# An antibody Fv against a Bacteroidota NIL domain protein

## The starting design

The starting design was an antibody Fv that sat against a helix, a strand and nearby loops of its target, a NIL domain-containing protein from Bacteroidota. Every structure and binding effect we will discuss was computed, and none was measured.

Target, possibly one domain of the protein: MKLNLLSCDAQRPDRRAIANCIVAISSNISESLSNELTGILLEGDAVEIEIEDKDTASALRALRKLDIDYEIIE

Starting Fv: VH: QVQLVESGGGVVQPGRSLRLSCAASGFYFKYAIMHWVRQTPDRGLEWVAIIEDDGSEKFYADSVKGRFTISRDNYKNTLYLQMNSLRAEDTAVYFCARAADSERSRFLLKYWGQGTLVTVSS VL: DIQMTQSPSTLSASVGDRVTITCRASQSIYDNLAWYQQKPGKAPKLLIYKASRLFTGVPSRFSGSGSGTEFTLTISGLQPDDFVTYYCLQYDSPGTFGQGTKVEIK

The predicted pose of the binder on its target:
């Protein structure tokens, strides 16, 4: 499943938690790449990630609780 | 494209019940937070209810609490509003809406249906 | 309960004009403010969210600003289709709408 991560809507985003979440839910994203993507997202640009099809609801809820708004691409 | 189509509106007497439906397509309904909102010429737009994606949590405006029940069928991609003990002040156009997905923005309404008219009168 | 005060209630303007519409919240809502356009007999359409971000497909003549308690929608270069009603929504808590602003042709 492909996601477009649109924004983090938190008043004080938790950069480390976001980066760890992206690593945990993604199929092929390193810690280094996740830190980069988190930085881009927090600067106000969308980023695309691919997540494992198993536990999709859990992954989306984890993103929601970190105040990440997303759109499902496929 | 996101589509939301409400149905079930009509004219009913005070104290009666109606059930509204909202058919969803063009997105993964089972992962979306959904709302009901109503509109009258006199009072404008008023939030009515919210339901989480899995139906685990529901919240209501004070004006409808105890009388209205929001629910969903994620297999049928359908949102519902059961309206009991209807009053004249419940007369409105009722919209279903899809929210933003973040916890912080779950009251932001990104997409709306066209609405269904409910008239409660003697 | 957060109250939203929208002004003006009615605004007269001509095609090509620049107009502003204001919403004031009774308490801070940070940047959790959206603007909607509603044509007669239609549902509201989202224009602006997070006070200043354009929603997908919205023309750039629409812009938003503000934070805290004071917010402004600006329409630069009014088009014929823009003579409709606009609403603000606070979404810091269960949503509260402004009463609307009707933009009428002069």
């Amino acid at each position: 499943m492909k996601l477009n991560l649109l924004s983090c809507d938190a008043q004080r985003p938790d950069r480390r938690a976001i980066a760890n979440c992206i690593v945990a839910i993604s199929s092929n994203i390193s810690e280094s790449l996740s830190n980069e993507l988190t930085g881009i997202l927090l600067e106000g640009d969308a980023v695309e990630i691919e997540i494992e099809d198993k536990d999709t609801a859990s992954a989306l809820r984890a993103l929601r609780k970190l105040d990440i708004d997303y759109e499902i691409i496929e | 494209q996101v589509q939301l189509v409400e149905s079930g509106g009509g004219v009913v007497q005070p104290g009666r019940s109606l059930r509204l439906s909202c058919a969803a397509s063009g997105f993964y309904f089972k992962y979306a937070i959904m709302h009901w909102v109503r509109q009258t010429p006199d009072r404008g737009l008023e939030w009515v209810a919210i339901i989480e994606d899995d139906g685990s949590e529901k919240f209501y405006a004070d004006s409808v609490k105890g009388r209205f029940t929001i629910s969903r069928d994620n297999y049928k991609n359908t949102l519902y509003l059961q309206m009991n003990s209807l009053r004249a002040e419940d007369t409105a156009v009722y919209f279903c809406a899809r929210a933003a997905d973040s916890e912080r923005s779950r009251f932001l309404l990104k997409y709306w249906g066209q609405g269904t008219l409910v008239t409660v009168s003697s | 309960d957060i109250q939203m005060t929208q002004s003006p209630s009615t605004l007269s303007a001509s095609v090509g004009d620049r107009v502003t519409i204001t919403c004031r919240a009774s308490q801070s809502i940070y940047d959790n403010l959206a603007w909607y356009q509603q044509k007669p007999g239609k549902a509201p359409k989202l224009l602006i969210y997070k006070a200043s971000r354009l929603f997908t497909g919205v023309p750039s003549r629409f812009s938003g600003s503000g934070s805290g308690t004071e917010f402004t929608l600006t329409i630069s270069g009014l088009q014929p289709d823009d003579f409709v009603t606009y609403y603000c929504l606070q979404y810091d808590s269960p949503g509260t709408f402004g009463q609307g602003t009707k933009v009428e042709i002069k």

Numbering runs sequentially along each chain, without an antibody numbering scheme. In CDR-H1, heavy Tyr28 lay against target Ile72 and Glu74, while heavy Tyr31 covered target Thr56, Ala57, Leu60 and Ile72. Heavy Asp53 and Asp54 in CDR-H2 faced the target helix, where Arg61 and Arg64 offered salt bridges. CDR-H3 ran along target residues 67 to 71 and reached target Asp9, and light Tyr30 rested on target Gln11.

Each variant was compared with the reference, meaning the best design up to that point.

## Heavy Ser102Arg and heavy Tyr111Ile

Heavy Ser102Arg with heavy Tyr111Ile gave a large predicted loss. The serine, in CDR-H3, had hydrogen-bonded to target Asp9 and nestled against target Asp67, Ile68 and Asp69, whereas the tyrosine only grazed target Glu71. The variant could not be placed reliably, so crowding by the arginine is only a guess.

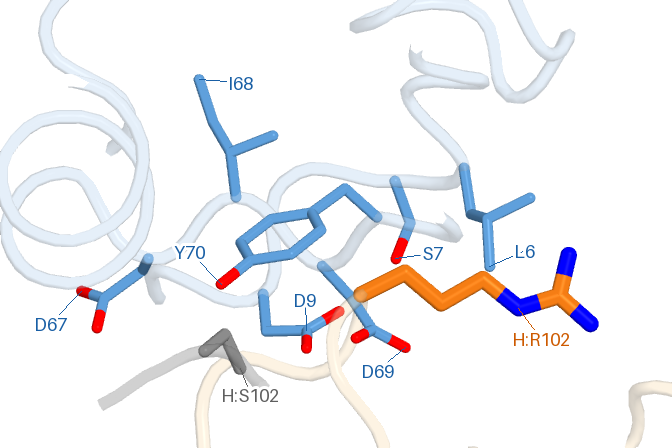
Heavy Ser102Arg laid onto the reference pose near target Asp9 and Asp67 to Tyr70, with the old side chain gray, the new one orange and target residues blue. Dashes in these pictures mark polar contacts in a single prediction; the text follows the consensus of the predictions, so the two can differ.

## Heavy Asp53Ala and light Arg53Asn

With heavy Asp53Ala and light Arg53Asn, the modelled interface deteriorated sharply. The aspartate had paired with target Arg61 and Arg64, and the light arginine, in CDR-L2, had brushed target Ser7. Neither new residue kept a steady contact, and heavy Arg98 lost its salt bridge to target Glu71. Removing an acid from beside the arginines plausibly contributed.

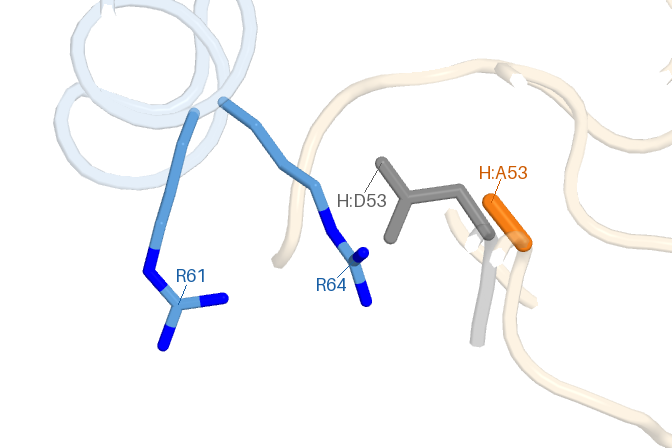
Heavy Asp53Ala beside target Arg61 and Arg64.

## Heavy Ser102Asn and light Arg53Asn

Combining heavy Ser102Asn with light Arg53Asn was computed to be unfavorable. Heavy Asn102 kept the hydrogen bond to target Asp9 but no longer lay against target Asp69, and light Asn53 again found no partner. Heavy Asp101 also lost a backbone hydrogen bond to target Arg64. Even a modestly larger side chain may have disturbed this loop.

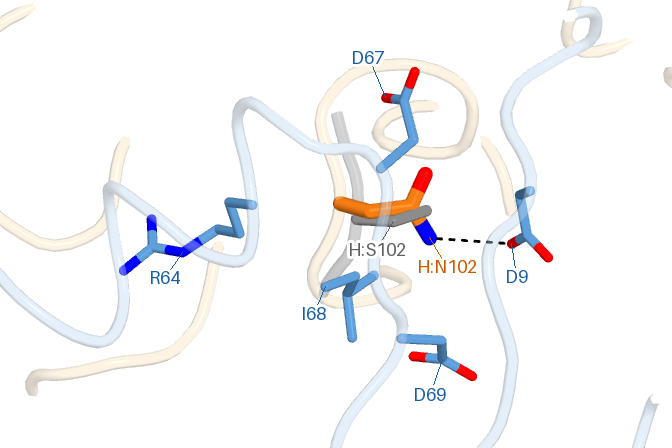
Heavy Ser102Asn among target Asp9, Asp67, Ile68 and Asp69.

## Heavy Tyr31Trp and heavy Ser102Gln

The variant carrying heavy Tyr31Trp and heavy Ser102Gln was expected to be a much weaker binder. Both replacements added bulk at closely packed sites, one on the target helix and one beside target Asp9. No dependable pose emerged to show which mattered.

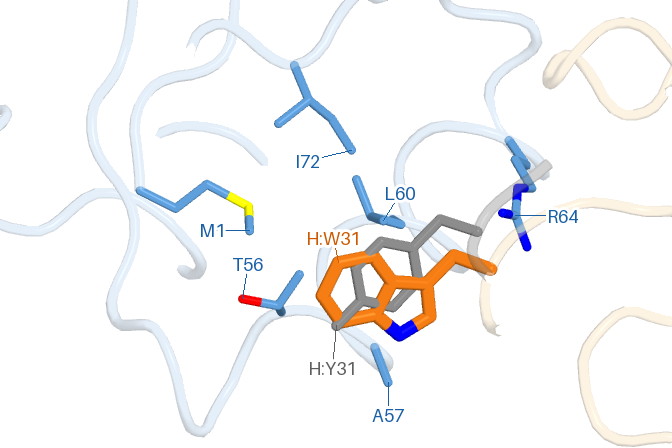
Heavy Tyr31Trp with target Thr56, Ala57, Leu60 and Ile72.

## Heavy Asp54Glu and light Arg53Lys

Heavy Asp54Glu together with light Arg53Lys was predicted to bind more tightly. Both preserved charge: the glutamate kept the salt bridge to target Arg61, and the lysine still just brushed target Ser7. A longer acid may reach the arginine more easily, but the contacts did not explain the gain. This variant became the reference.

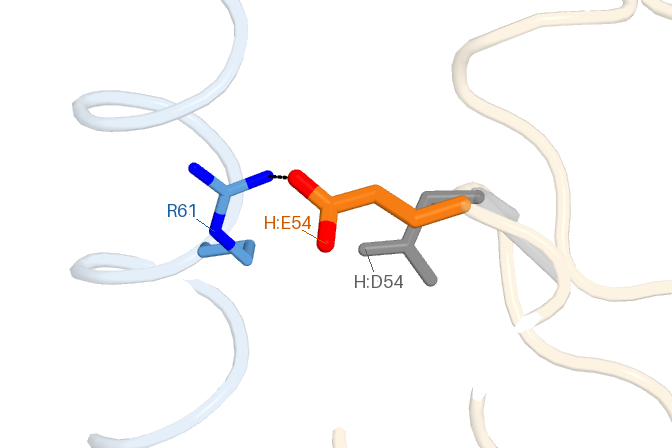
Heavy Asp54Glu facing target Arg61.

## Heavy Asp101Tyr and heavy Arg104Lys

The modelled interface improved with heavy Asp101Tyr and heavy Arg104Lys, both in CDR-H3. The aspartate had sat close to target Asp69, like charge against like charge. Tyrosine removed that pairing while keeping the backbone hydrogen bond to Asp69 and the packing on target Tyr70. Lysine reproduced the arginine's contacts with target Asp9 and Asp67.

Heavy Glu52 and Glu103 also gained salt bridges to target Arg64, although heavy Arg106 now came near that same positive charge. Relief of repulsion at heavy position 101 is a reasonable inference, and both replacements entered the reference.

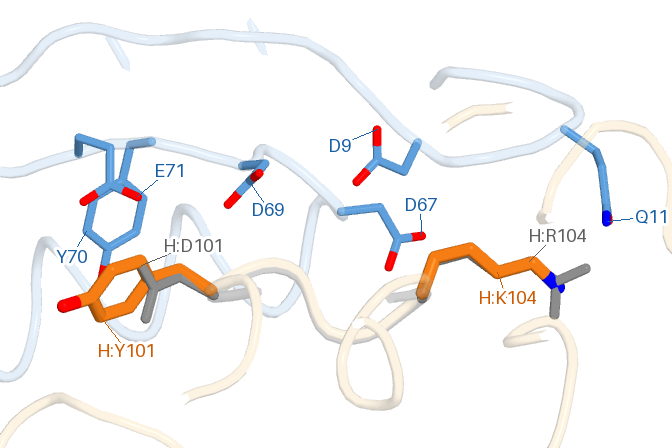
Heavy Asp101Tyr and Arg104Lys near target Asp9, Asp67, Asp69 and Tyr70.

## Heavy Glu54Asp and heavy Lys104Arg

Heavy Glu54Asp with heavy Lys104Arg left predicted binding essentially unchanged. The shorter acid now barely reached target Arg61, while arginine made the same contacts as lysine. Unless their effects cancelled, neither reversal mattered much, which suggests that heavy Tyr101 drove the preceding gain. The reference kept its glutamate and lysine.

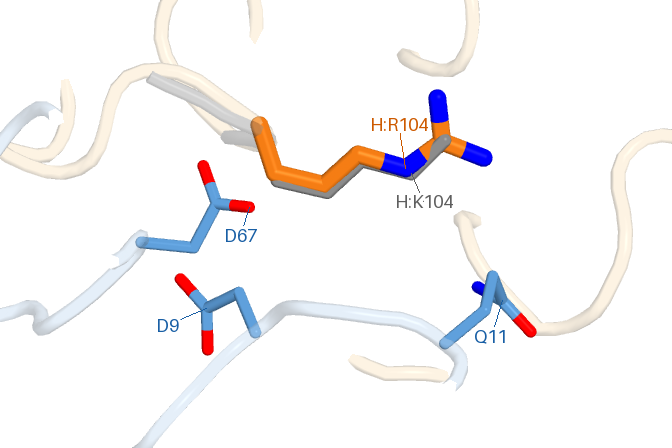
Heavy Lys104Arg near target Asp9, Gln11 and Asp67.

## Heavy Glu52Val and heavy Glu103Lys

A large predicted loss followed heavy Glu52Val and heavy Glu103Lys. Both glutamates had formed salt bridges with target Arg64, and Glu103 also with target Lys65. Valine hardly touched Arg64, and lysine kept only the hydrogen bond between backbones. Stripping acids from this basic patch and adding a positive charge probably explains the result.

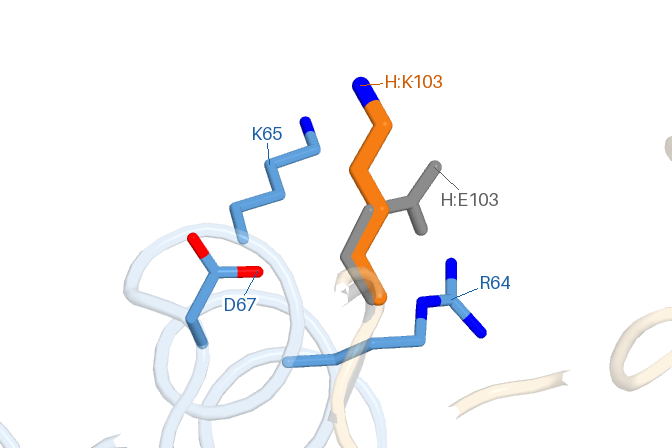
Heavy Glu103Lys with target Arg64, Lys65 and Asp67.

## Heavy Ile33Met and heavy Glu103Gln

Heavy Ile33Met plus heavy Glu103Gln was predicted to bind more weakly. In CDR-H1, methionine gave up the isoleucine's packing against target Arg64. Glutamine kept the glutamate's packing and backbone bond but, being neutral, lost the salt bridges to target Arg64 and Lys65. Heavy Glu52 lost its bridge too, so shape alone apparently did not suffice here.

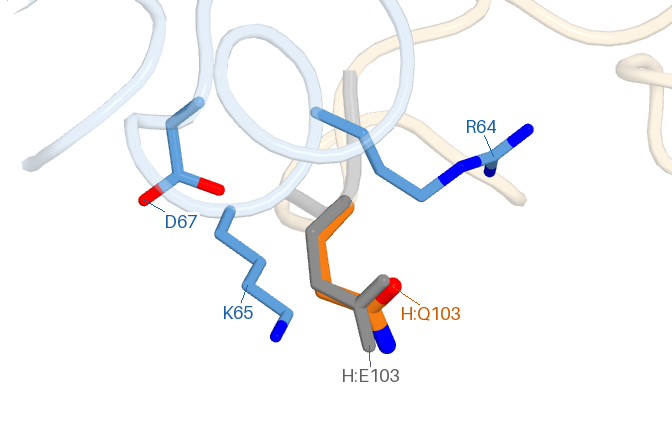
Heavy Glu103Gln beside target Arg64 and Lys65.

## Heavy Tyr101Arg and heavy Ser105Lys

Heavy Tyr101Arg and heavy Ser105Lys were computed to be strongly unfavorable. Locally, the chemistry looked sensible: the arginine added a salt bridge to target Glu71, and the lysine traded serine's hydrogen bond to target Asp9 for bridges to target Asp9 and Asp69. However, heavy Lys110 lost its bridge to Asp69, and heavy Glu103 lost its backbone bond to target Arg64 and its bridge to target Lys65. The new pairings may have come at the expense of the loop's fit.

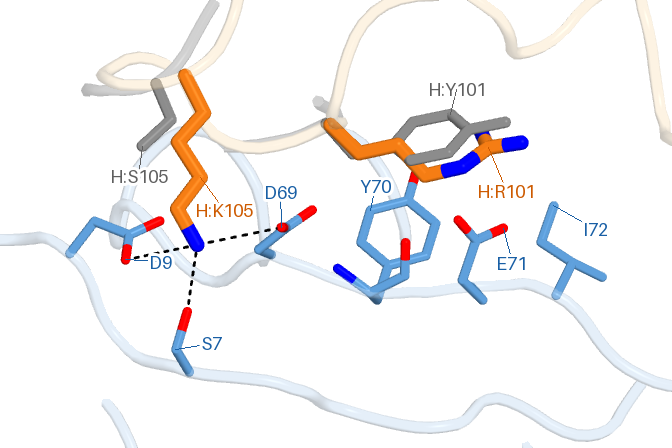
Heavy Tyr101Arg and Ser105Lys near target Asp9, Asp69, Tyr70 and Glu71.

## Heavy Glu54Phe and heavy Tyr101Arg

Pairing heavy Glu54Phe with heavy Tyr101Arg made the modelled interface deteriorate badly. The arginine again reached target Glu71, but phenylalanine found no steady contact where glutamate had paired with target Arg61. Heavy Asp53 lost its bridge to Arg61 as well, presumably leaving that charge poorly compensated.

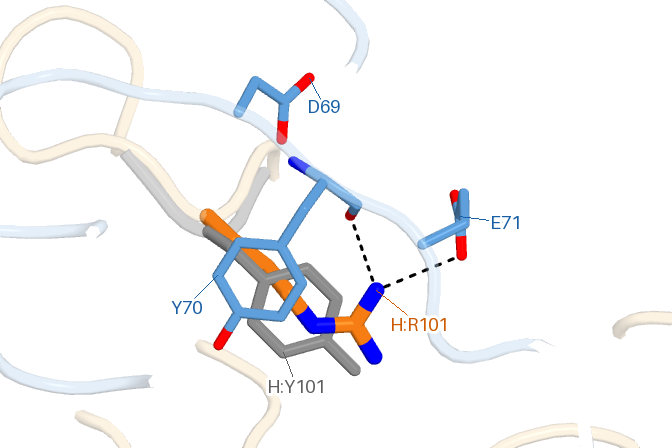
Heavy Tyr101Arg with target Asp69, Tyr70 and Glu71.

## Heavy Tyr101Phe and heavy Ser102Glu

Heavy Tyr101Phe with heavy Ser102Glu was predicted to bind far more weakly, and its pose was uncertain. The first replacement removed only a hydroxyl. The second put a larger, negative side chain where serine had sat among target Asp9, Asp67 and Asp69, making it the likelier, though unproven, cause.

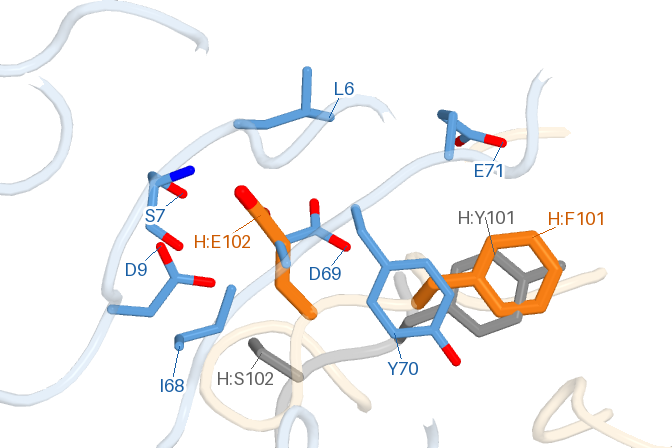
Heavy Ser102Glu and Tyr101Phe laid onto the reference pose near target Asp9, Ile68, Asp69 and Tyr70.

## Heavy Tyr101Leu and heavy Lys110Tyr

For heavy Tyr101Leu and heavy Lys110Tyr, the predicted loss was large. Leucine preserved the backbone bond to target Asp69 and the packing on target Tyr70. At the end of CDR-H3, however, the new tyrosine offered only a hydrogen bond and packing to Asp69, where lysine had bridged both Asp69 and target Glu71. This acidic strand seemed to prefer a charged partner there.

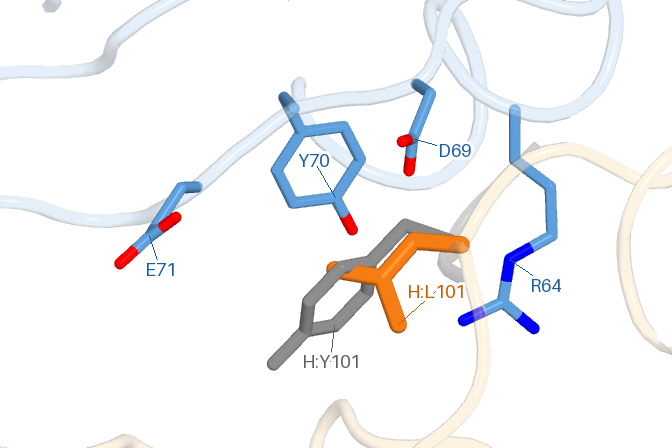
Heavy Tyr101Leu beside target Asp69, Tyr70 and Glu71.

## Heavy Ser105Leu and light Tyr30Glu

Heavy Ser105Leu and light Tyr30Glu yielded what was expected to be a far weaker binder. Leucine touched target Asp9 but could not hydrogen-bond to it as serine had. In CDR-L1, glutamate scarcely reached target Gln11, on which the tyrosine had rested. Heavy Glu103 also lost its bridge to target Lys65, so the cost may have spread beyond the replaced sites.

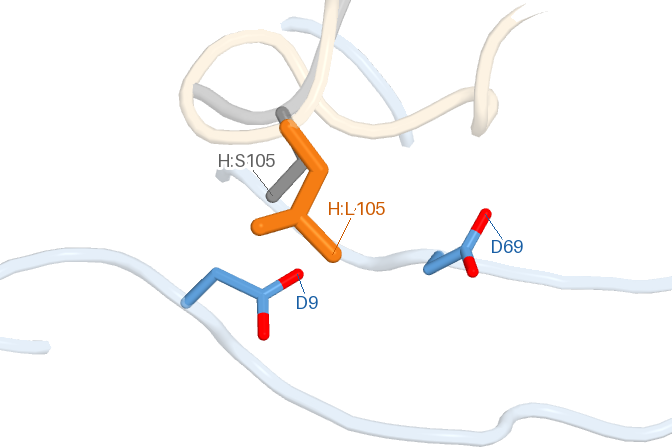
Heavy Ser105Leu near target Asp9 and Asp69.

## Heavy Glu103Asp and light Lys50Pro

The modelled interface deteriorated with heavy Glu103Asp and light Lys50Pro. Aspartate kept the charge and backbone bond but lost the salt bridges to target Arg64 and Lys65, probably for want of reach. In CDR-L2, proline abolished a bridge that the lysine made to target Asp9 in the reference. New hydrogen bonds elsewhere evidently did not compensate.

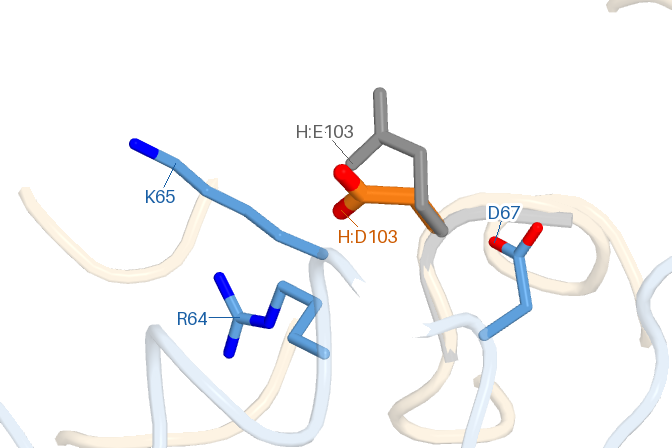
Heavy Glu103Asp with target Arg64, Lys65 and Asp67.

## Heavy Glu54Tyr and heavy Lys104His

Heavy Glu54Tyr alongside heavy Lys104His was computed to be highly unfavorable. Tyrosine settled on target Ala57, and both heavy positions 53 and 54 lost their bridges to target Arg61, as they had with phenylalanine. Histidine hydrogen-bonded to target Asp67 but no longer touched target Asp9. Being shorter and mostly neutral, it may have suited these acids less well than lysine.

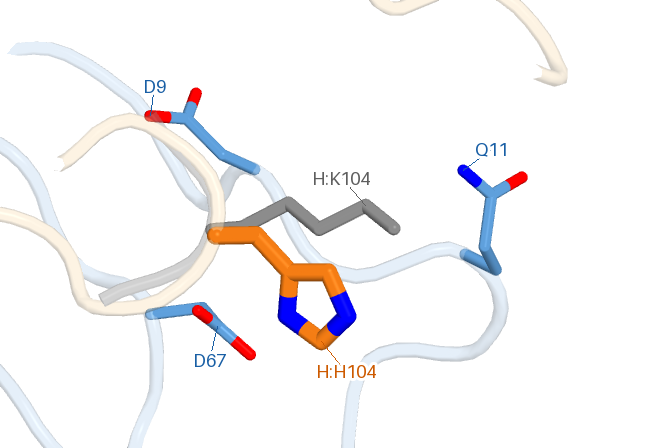
Heavy Lys104His near target Asp9, Gln11 and Asp67.

## Heavy Tyr101Gly and light Lys50Ala

With heavy Tyr101Gly and light Lys50Ala, the Fv was predicted to bind much more weakly. Glycine retained the backbone bond to target Asp69 but had no side chain to lay on target Tyr70, and alanine lost the bridge to target Asp9. Heavy Glu52, Asp53 and Glu103 each lost a bridge to the target helix, perhaps because a more flexible CDR-H3 let the binder shift.

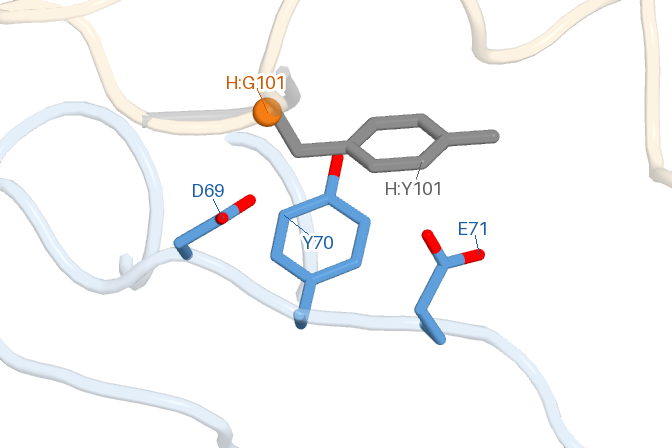
Heavy Tyr101Gly beside target Asp69, Tyr70 and Glu71.

## Heavy Lys104Arg and light Asn32Tyr

Heavy Lys104Arg with light Asn32Tyr produced a predicted gain. The arginine kept the lysine's contacts. In CDR-L1, asparagine had only skimmed target Gln11, but tyrosine lay against it and hydrogen-bonded to its side chain and to the backbone of target Asp9 and Gln11. Light Asp31 also gained a hydrogen bond to Gln11. Since Lys104Arg had earlier appeared in a neutral variant, the tyrosine is the likelier source, though it was never tried alone. Both replacements were kept.

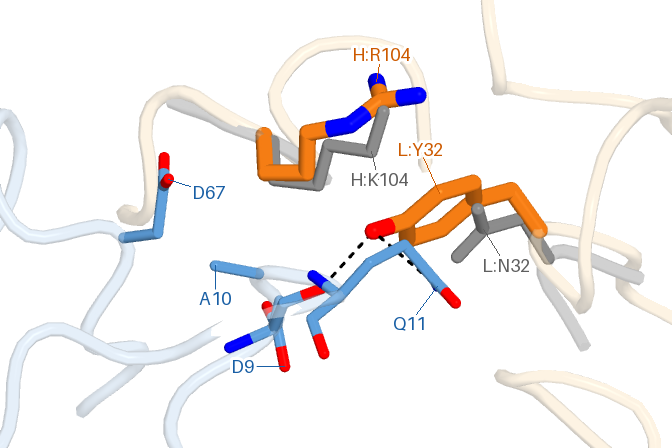
Heavy Lys104Arg and light Asn32Tyr with target Asp9, Ala10, Gln11 and Asp67.

## The final design

That last variant was the best overall, with a confidently modelled interface, and it was predicted to bind far more tightly than the start. It carried heavy Asp54Glu and Asp101Tyr and light Asn32Tyr and Arg53Lys, while heavy position 104 had returned to arginine.

Final Fv: VH: QVQLVESGGGVVQPGRSLRLSCAASGFYFKYAIMHWVRQTPDRGLEWVAIIEDEGSEKFYADSVKGRFTISRDNYKNTLYLQMNSLRAEDTAVYFCARAAYSERSRFLLKYWGQGTLVTVSS VL: DIQMTQSPSTLSASVGDRVTITCRASQSIYDYLAWYQQKPGKAPKLLIYKASKLFTGVPSRFSGSGSGTEFTLTISGLQPDDFVTYYCLQYDSPGTFGQGTKVEIK

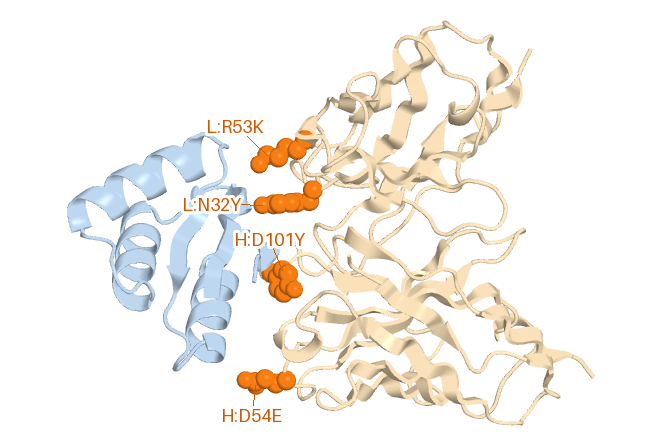
The final complex, with the target pale blue, the binder pale orange and side chains that differ from the start as orange spheres.

## What this target wants

Replacements always came in pairs, so preferences at single positions remain inferences. Against target Arg61, Arg64 and Lys65, the predictions favor acids at heavy 52, 53, 54 and 103, with glutamate's reach at 103. Heavy Ile33 packed on Arg64, and heavy Tyr28 and Tyr31 covered the neighboring surface.

Along the acidic target strand, they favor heavy Arg98 and Lys110 as charge partners and a neutral tyrosine at heavy 101 against target Tyr70. Around target Asp9 and Asp67, they favor small serines at heavy 102 and 105, arginine or lysine at heavy 104, and lysine at light 50. Target Gln11 was best served by tyrosines at light 30 and 32.

The predictions argue against enlarging heavy 102 or 105, putting aromatics at heavy 54, and removing the acids that face the helix. They also caution against adding positive charge to CDR-H3 merely because target acids are near, since new salt bridges came with the loss of existing ones.